Reading the interface between a nanobody and Coq4

The target is the ubiquinone biosynthesis protein Coq4 from Pseudomonadota, possibly just one domain of it: MEFLKQTCRATLREGLSELYCHAPEVAEVSDRKGKSFRDHDLTHVIFGCDTSLEGEILLKPWILFGTTITVDEIKAYQADPEVKRLNEEGLEMMGGRLKTYILAFIYYFPMFFWIWLRCVRNMTEKWPHSEVTEAMLDTPLEELRRRYGITLYRHR

The starting binder is a 123-residue nanobody: EVQLVESGGGLVQPGGSLRLSCAASGFIFSYNEMYWVRQAPGKGLEWVSEINSDGSTTKYADSVEGRFTISRDNAKNTLYLQMNSLRPEDTAVYYCAKIAFYGFLGFDIIFSRGQGTLVTVSS

The two are predicted to dock like this:
């Protein structure tokens, strides 16, 4: 995926389209649920995290420390009945994979710190989670990452 | 959109073998991890096996390791599960699955699966 590269010249809109080509089921959910889900999908693109388990784990510190998302926005997302169903399915999978998740947490913990440090040291302003404009959608990813001081971690 | 069609299930005696197939379409198969999950009668879903996009890494549930082999053919957009030394407790509907990990603080997943193929292990 090209949006995983720091110097991707594709626009944010084109990066989102690439994400949806790899995960059309994500596109289907976001089309049904609207802006708040699309805003989340855009964080996958700008922070260079795919929809794999690793990509999802690494995205969490980016969202928490690198965006303007609020506790109220998180609560609203978590209250959605479809989100609750998706989380229940994930917890069921995790119950059968608990050892794997523990080992993944230990393995990814240093990366969590490195991403936090990049947010604190390098980001000139936080990513505007719910306020992405049409102009931003048509801006190359390389330029957006430079503007916000986003340095991708472990993605080529 | 995502389409997964499982086949190869059937009735087999304990100790027997079956090979399951899954035809995939509607997404870029070679870029995606693939999974086998199963559901025994009256039970919840159980993860069975997974394979990364190029097939270089495979993982198995403890209950099937050493007996089952997951594989893929990216040229044919097909996922396989070779099941050997089958036991009555392997009786289940087997699903081929694509999983997108999605969400903020939880493990929200988007679980795409086919209709399933029934495997019955009985004398």
């Amino acid at each position: 995926m090209e949006f995983l590269k720091q110097t991707c010249r594709a626009t944010l809109r084109e990066g989102l389209s690439e994400l949806y080509c790899h995960a059309p089921e994500v596109a289907e959910v976001s089309d049904r649920k609207g802006k708040s889900f699309r805003d989340h999908d855009l964080t996958h693109v700008i922070f260079g995290c795919d929809t794999s388990l690793e990509g999802e784990i690494l995205l969490k510190p980016w969202i928490l420390f690198g965006t303007t998302i609020t506790v109220d926005e998180i609560k609203a997302y978590q209250a959605d009945p479809e989100v609750k169903r998706l989380n229940e399915e994930g917890l069921e999978m995790m119950g059968g994979r608990l050892k794997t998740y523990i080992l993944a947490f230990i393995y990814y913990f240093p990366m969590f710190f490195w991403i936090w440090l990049r947010c604190v040291r390098n980001m000139t302003e936080k990513w505007p989670h719910s306020e992405v404009t049409e102009a931003m959608l048509d801006t190359p990813l390389e330029e957006l990452r430079r503007r916000y001081g986003i340095t991708l971690y472990r993605h080529r | 959109e995502v389409q997964l069609v499982e086949s190869g299930g059937g009735l087999v005696q304990p100790g027997g073998s079956l090979r399951l197939s899954c035809a995939a379409s509607g997404f870029i198969f070679s870029y995606n991890e693939m999974y086998w999950v199963r559901q025994a009668p009256g039970k919840g879903l159980e993860w069975v096996s997974e394979i990364n996009s190029d097939g270089s890494t495979t993982k198995y549930a403890d209950s099937v390791e050493g007996r089952f082999t997951i594989s893929r053919d990216n040229a044919k957009n097909t996922l396989y599960l070779q099941m050997n030394s089958l036991r009555p407790e392997d009786t289940a509907v087997y699903y081929c699955a694509k999983i997108a990990f999605y969400g903020f603080l939880g493990f929200d997943i988007i679980f795409s699966r086919g209709q399933g193929t029934l495997v019955t292990v009985s004398s």

The site is mostly helical, and residues are numbered sequentially along each chain, not by an antibody scheme. The binder's CDR1 loop lies by target H22 and P24, and its framework by target M93 and R97. Its CDR3 loop runs among charged target residues (E25, D41, E56, K60) and hydrophobic ones (V26, L53, L86).

All structures and binding outcomes here are computed predictions, and none is measured. Each variant is made from the parent, the best design so far, and replaces it only by doing better.

Does G103D+G106I make the nanobody a less effective binder in the prediction? Yes, less effective. In the parent's CDR3, the G103 backbone hydrogen-bonds to target H40 and E56, and the G106 backbone to target K60. The variant cannot be placed reliably on the target. Larger side chains may crowd or strain the loop, though neither mutation can be blamed alone.

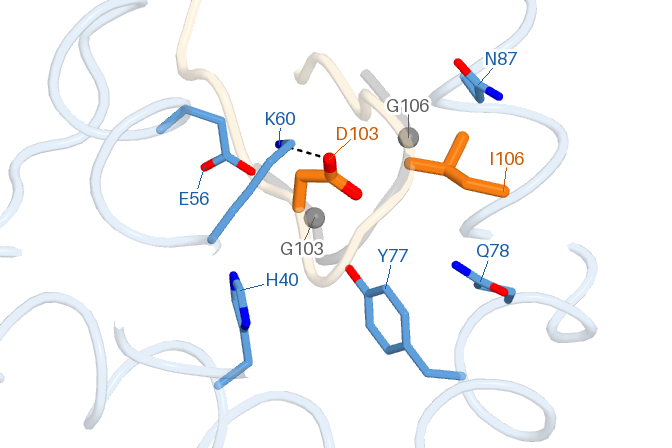
G103D+G106I near target H40, E56 and K60, with old side chains gray, new ones orange and target residues blue. In every panel, a dashed line is a polar contact in that particular model; the text goes by what most predictions agree on, which may be fewer bonds.

What does K98F do to predicted affinity? It reduces it. Binder K98, at the start of CDR3, forms a salt bridge with target E25 and a hydrogen bond to the target H22 backbone. Phenylalanine's side chain can make neither, which probably explains why no convincing complex emerges.

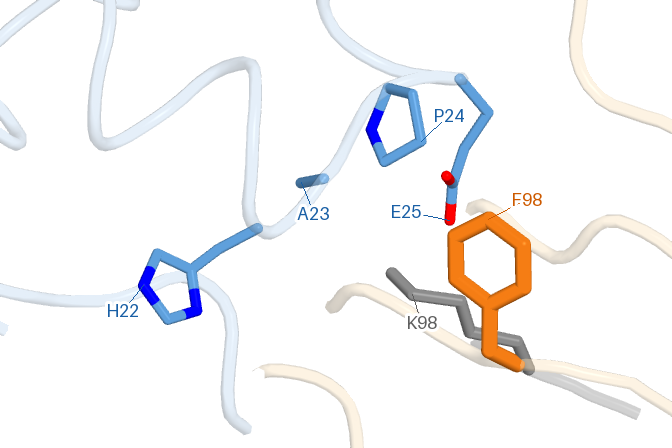
K98F beside target H22, P24 and E25.

Is F101V+I109G predicted to be beneficial, detrimental or neutral? Detrimental. Both CDR3 residues pair their backbones with the target's, F101 at T51 and I109 at L86. The ring of F101 covers target S52, L53 and E56, while I109 rests against target E89 and G90. Shrinking both plausibly removes too much contact, but the variant's placement is too uncertain to tell.

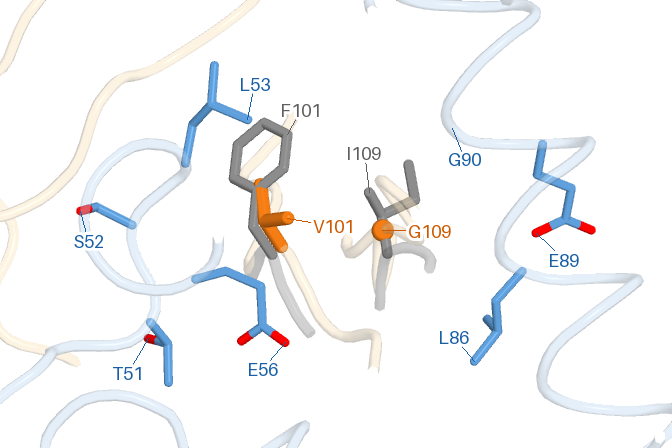
F101V+I109G with target T51, L53, L86 and E89.

Is the G106S+S112R variant expected to outperform the parent at binding? No, they perform alike, so neither CDR3 mutation is kept. Binder S106 retains the backbone bond to target K60. Where S112 only grazes target E25, arginine lies against it and forms a salt bridge with target E28. Elsewhere, binder Y102 gains contact with target Y77 and binder Y31 loses target H22. An added salt bridge need not improve the whole.

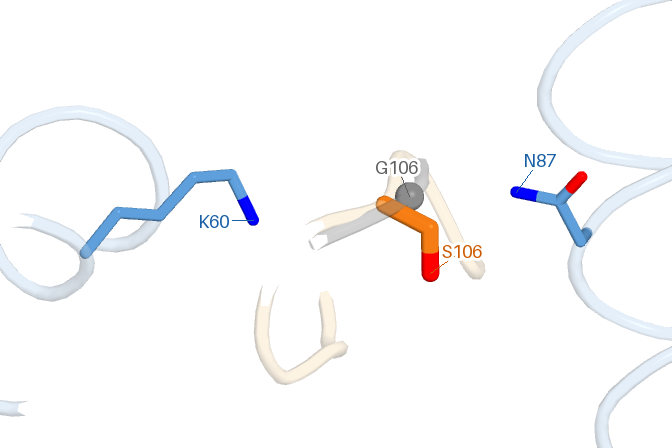
G106S beside target K60 and N87.

Does the Y102S variant lose or gain predicted affinity? Neither. In CDR3, Y102 touches target V26, F37, H40 and D41, hydrogen-bonding to D41 and the F37 backbone. Serine keeps only V26 of these, but its backbone bonds to target Y77, and binder D108 gains a bond to target N87. The new bonds may offset the lost ring.

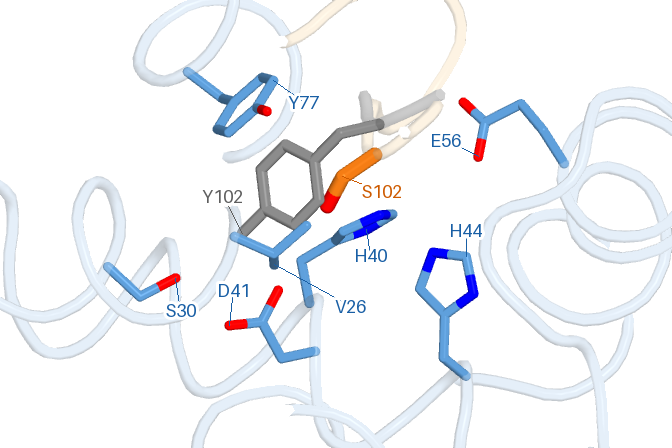
Y102S among target V26, H40, D41 and Y77.

Up, down or flat: where does modelled binding go after F101K? Down. No dependable bound arrangement is found. A flexible, charged lysine seems a poor substitute for a ring lying across target S52 and L53, even with the target's acidic E56 nearby.

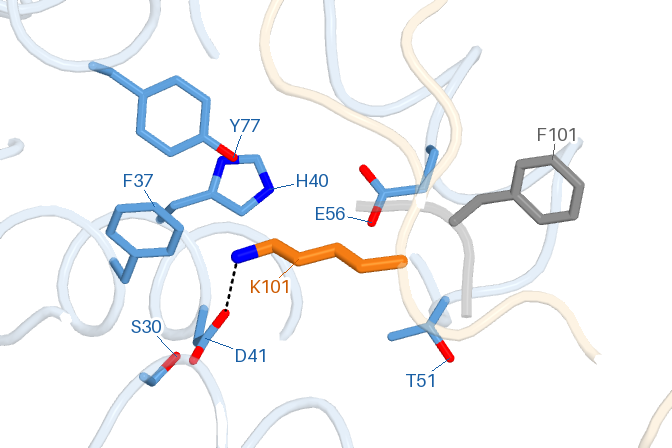
F101K with target D41, T51 and E56.

Does Y102R+G103L weaken predicted binding? Yes, it does. The parent's Y102 bonds to target F37 and D41, and its G103 to target H40 and E56, whereas the variant has no trustworthy placement. Both variants that replace G103 fare worse, suggesting a need for glycine, although each carries a second mutation.

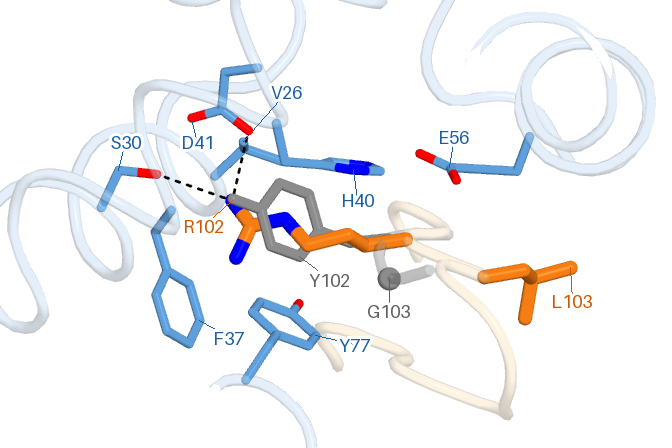
Y102R+G103L near target F37, H40, D41 and E56.

What does F101Y do to computed affinity? It raises it, and this variant becomes the parent. Tyrosine preserves the backbone bond to target T51 and the contacts with S52, L53 and E56. It also leans on T51 and the target's own Y101, and hydrogen-bonds to target R97. Elsewhere, binder W47 gains target G96 and binder Y102 gains target Y77. The likely advantage is keeping the ring while adding a hydroxyl within reach of a polar partner.

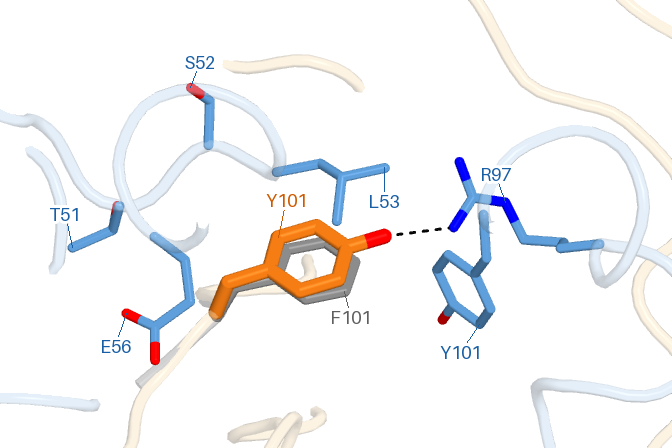
F101Y among target T51, L53, R97 and Y101.

Which word fits the prediction for Y31W+F104Y: beneficial, detrimental or neutral? Beneficial, and both mutations join F101Y in the parent. In CDR1, Y31 touches only target H22, while the broader tryptophan also reaches M1 and E18. In CDR3, Y104 retains target H40, I69 and Y77 and the backbone bond to K60. It adds target I63 and turns a simple contact with target H129 into a hydrogen bond. Either mutation, or both, could be responsible.

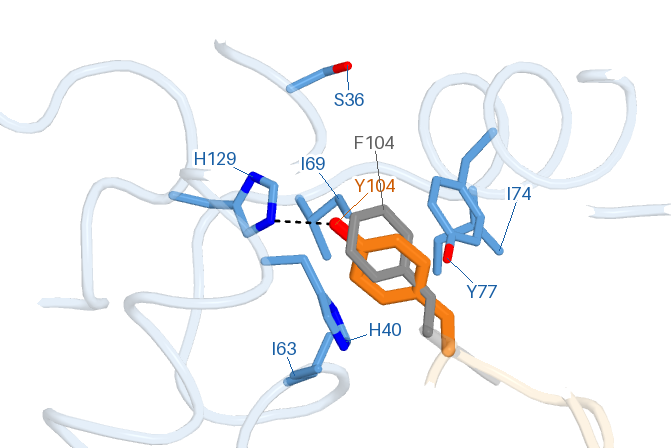
F104Y among target H40, I63, Y77 and H129.

Does the E50L variant beat the parent in modelled binding? No, they perform alike. Framework residue E50 forms a salt bridge with target R97, which leucine hardly reaches. The bridge appears dispensable, perhaps because pairing the charges only just repays the cost of taking them out of water.

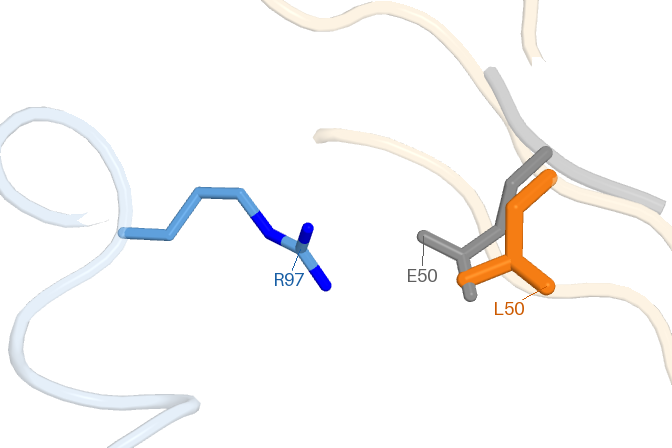
E50L beside target R97.

Is the binder's Y101D variant predicted to lose or gain affinity? It loses a great deal. The tyrosine's contacts along target T51, S52 and L53 disappear, as do its hydrogen bonds to target R97 and Y101. Aspartate instead touches target V26 and sits close to the acidic D41 and E56. Charge repulsion probably compounds the loss of the ring.

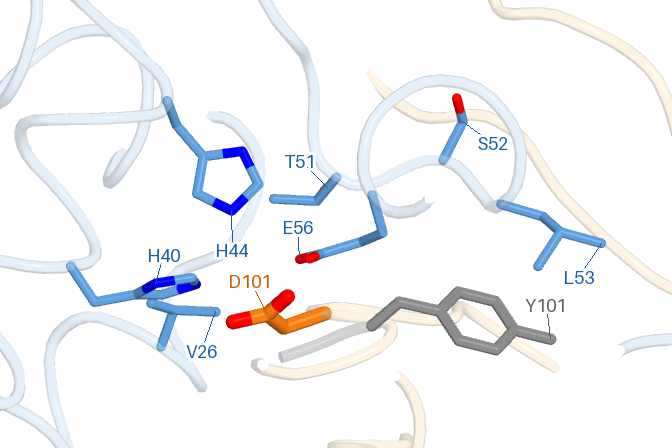
Y101D with target V26, T51, L53 and E56.

Is predicted binding up, down or flat after I28P? Flat. In CDR1, I28 touches target C21 and shares a backbone hydrogen bond with it. Proline, which has no backbone NH, loses the bond but touches both C21 and H22. Binder W31 also loses target M1, and binder F111 loses target M93, at no evident net cost.

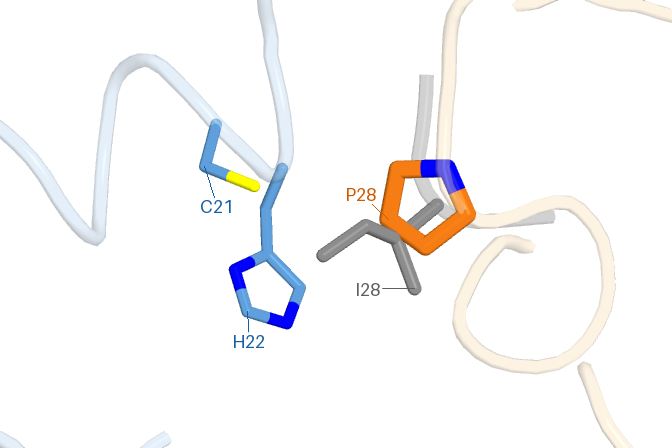
I28P beside target C21 and H22.

Is S112Y expected to make the binder less effective? Yes, far less. The small serine makes only glancing contact with target E25, and with tyrosine the nanobody cannot be positioned with confidence. Size alone is an unlikely cause, since arginine is tolerated here alongside G106S. A rigid ring may fit where a flexible chain does only by disturbing the loop, but the contacts do not settle this.

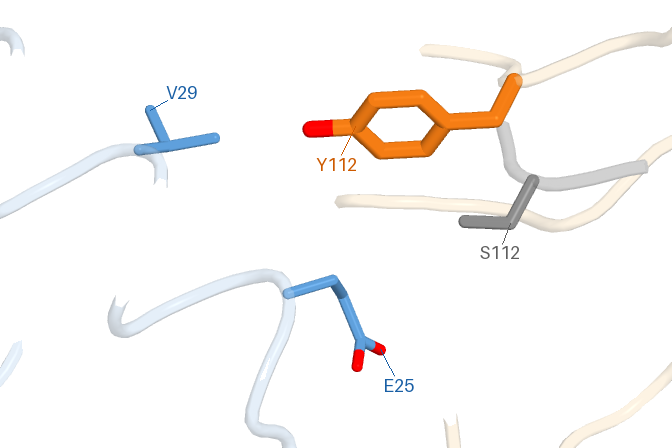
S112Y near target E25 and V29.

What does I28W do to modelled affinity? It leaves it about the same. Tryptophan keeps isoleucine's contact and backbone bond with target C21, and adds target M1 and E18. Binder W31 already touches both, which may be why the extra coverage brings little.

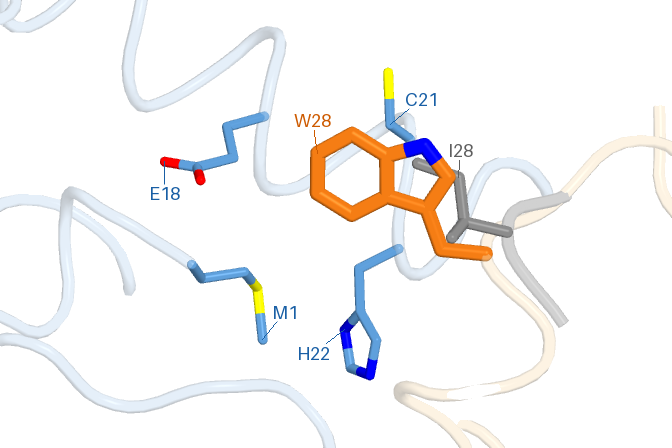
I28W with target M1, E18 and C21.

Does the prediction make F107R beneficial, detrimental or neutral? Neutral. In the parent's CDR3, F107 rests against target M94 and Y101. Arginine gives up M94, stays against target Y101 and gains a backbone bond to target N87. Its long side chain may partly stand in for the ring.

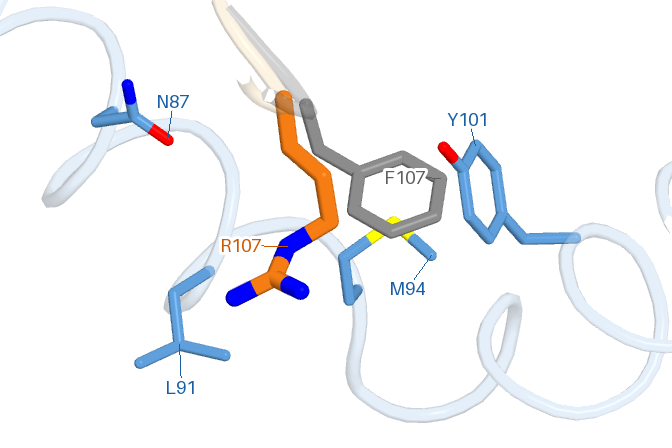
F107R near target N87, M94 and Y101.

Does the D108G variant outperform the parent in predicted binding? Yes, and it becomes the parent. In CDR3, D108 merely touches target N87, whereas glycine hydrogen-bonds to it through the backbone. Glycine may let the loop settle closer, or spare it a partly buried charge.

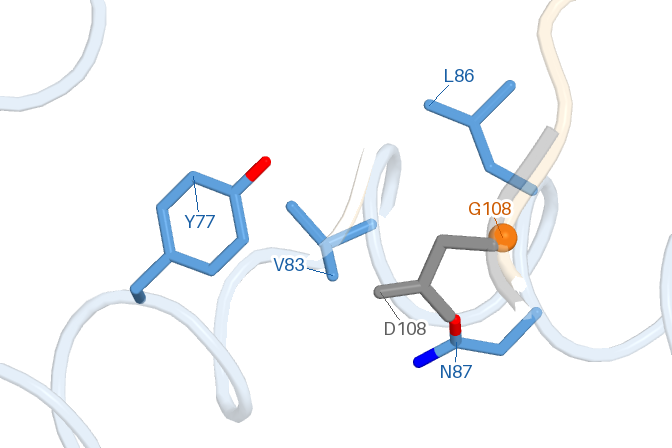
D108G beside target Y77, L86 and N87.

The best design overall carries Y31W+F101Y+F104Y+D108G: EVQLVESGGGLVQPGGSLRLSCAASGFIFSWNEMYWVRQAPGKGLEWVSEINSDGSTTKYADSVEGRFTISRDNAKNTLYLQMNSLRPEDTAVYYCAKIAYYGYLGFGIIFSRGQGTLVTVSS

It is predicted to bind far better than the starting nanobody, though confidence in its modelled interface is only moderate.

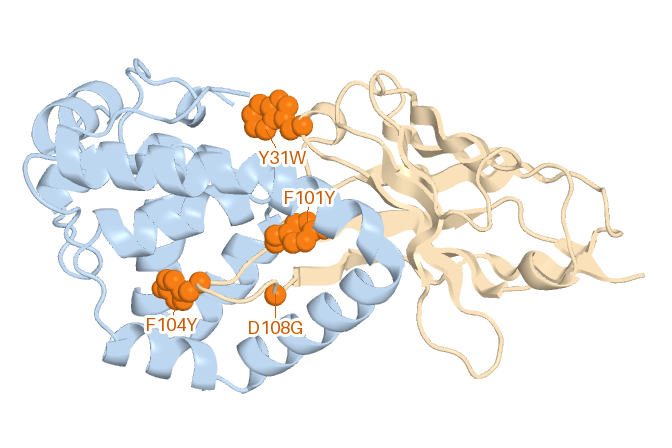
The whole final complex, with the target pale blue, the binder pale orange and the side chains that differ from the start as orange spheres.

The predictions favor an interface carried mainly by CDR3. The clearest preference is at binder position 101, where tyrosine lays a ring across target T51 to L53 and hydrogen-bonds to R97. They also favor lysine at binder 98, facing target E25, and glycine at binder 108, beside target N87. Tryptophan at binder 31 and tyrosine at 104 help as a pair, while the case for keeping binder G103 and I109 rests on double mutations. Binder positions 28, 50, 102 and 107 accept the single replacements tried, without gain.

In the binder, the predictions argue against trading the ring at 101 for a charge, above all an acid near target D41 and E56. They also disfavor phenylalanine at 98, tyrosine at 112 and, less certainly, larger side chains at 103 or bulky ones at 106.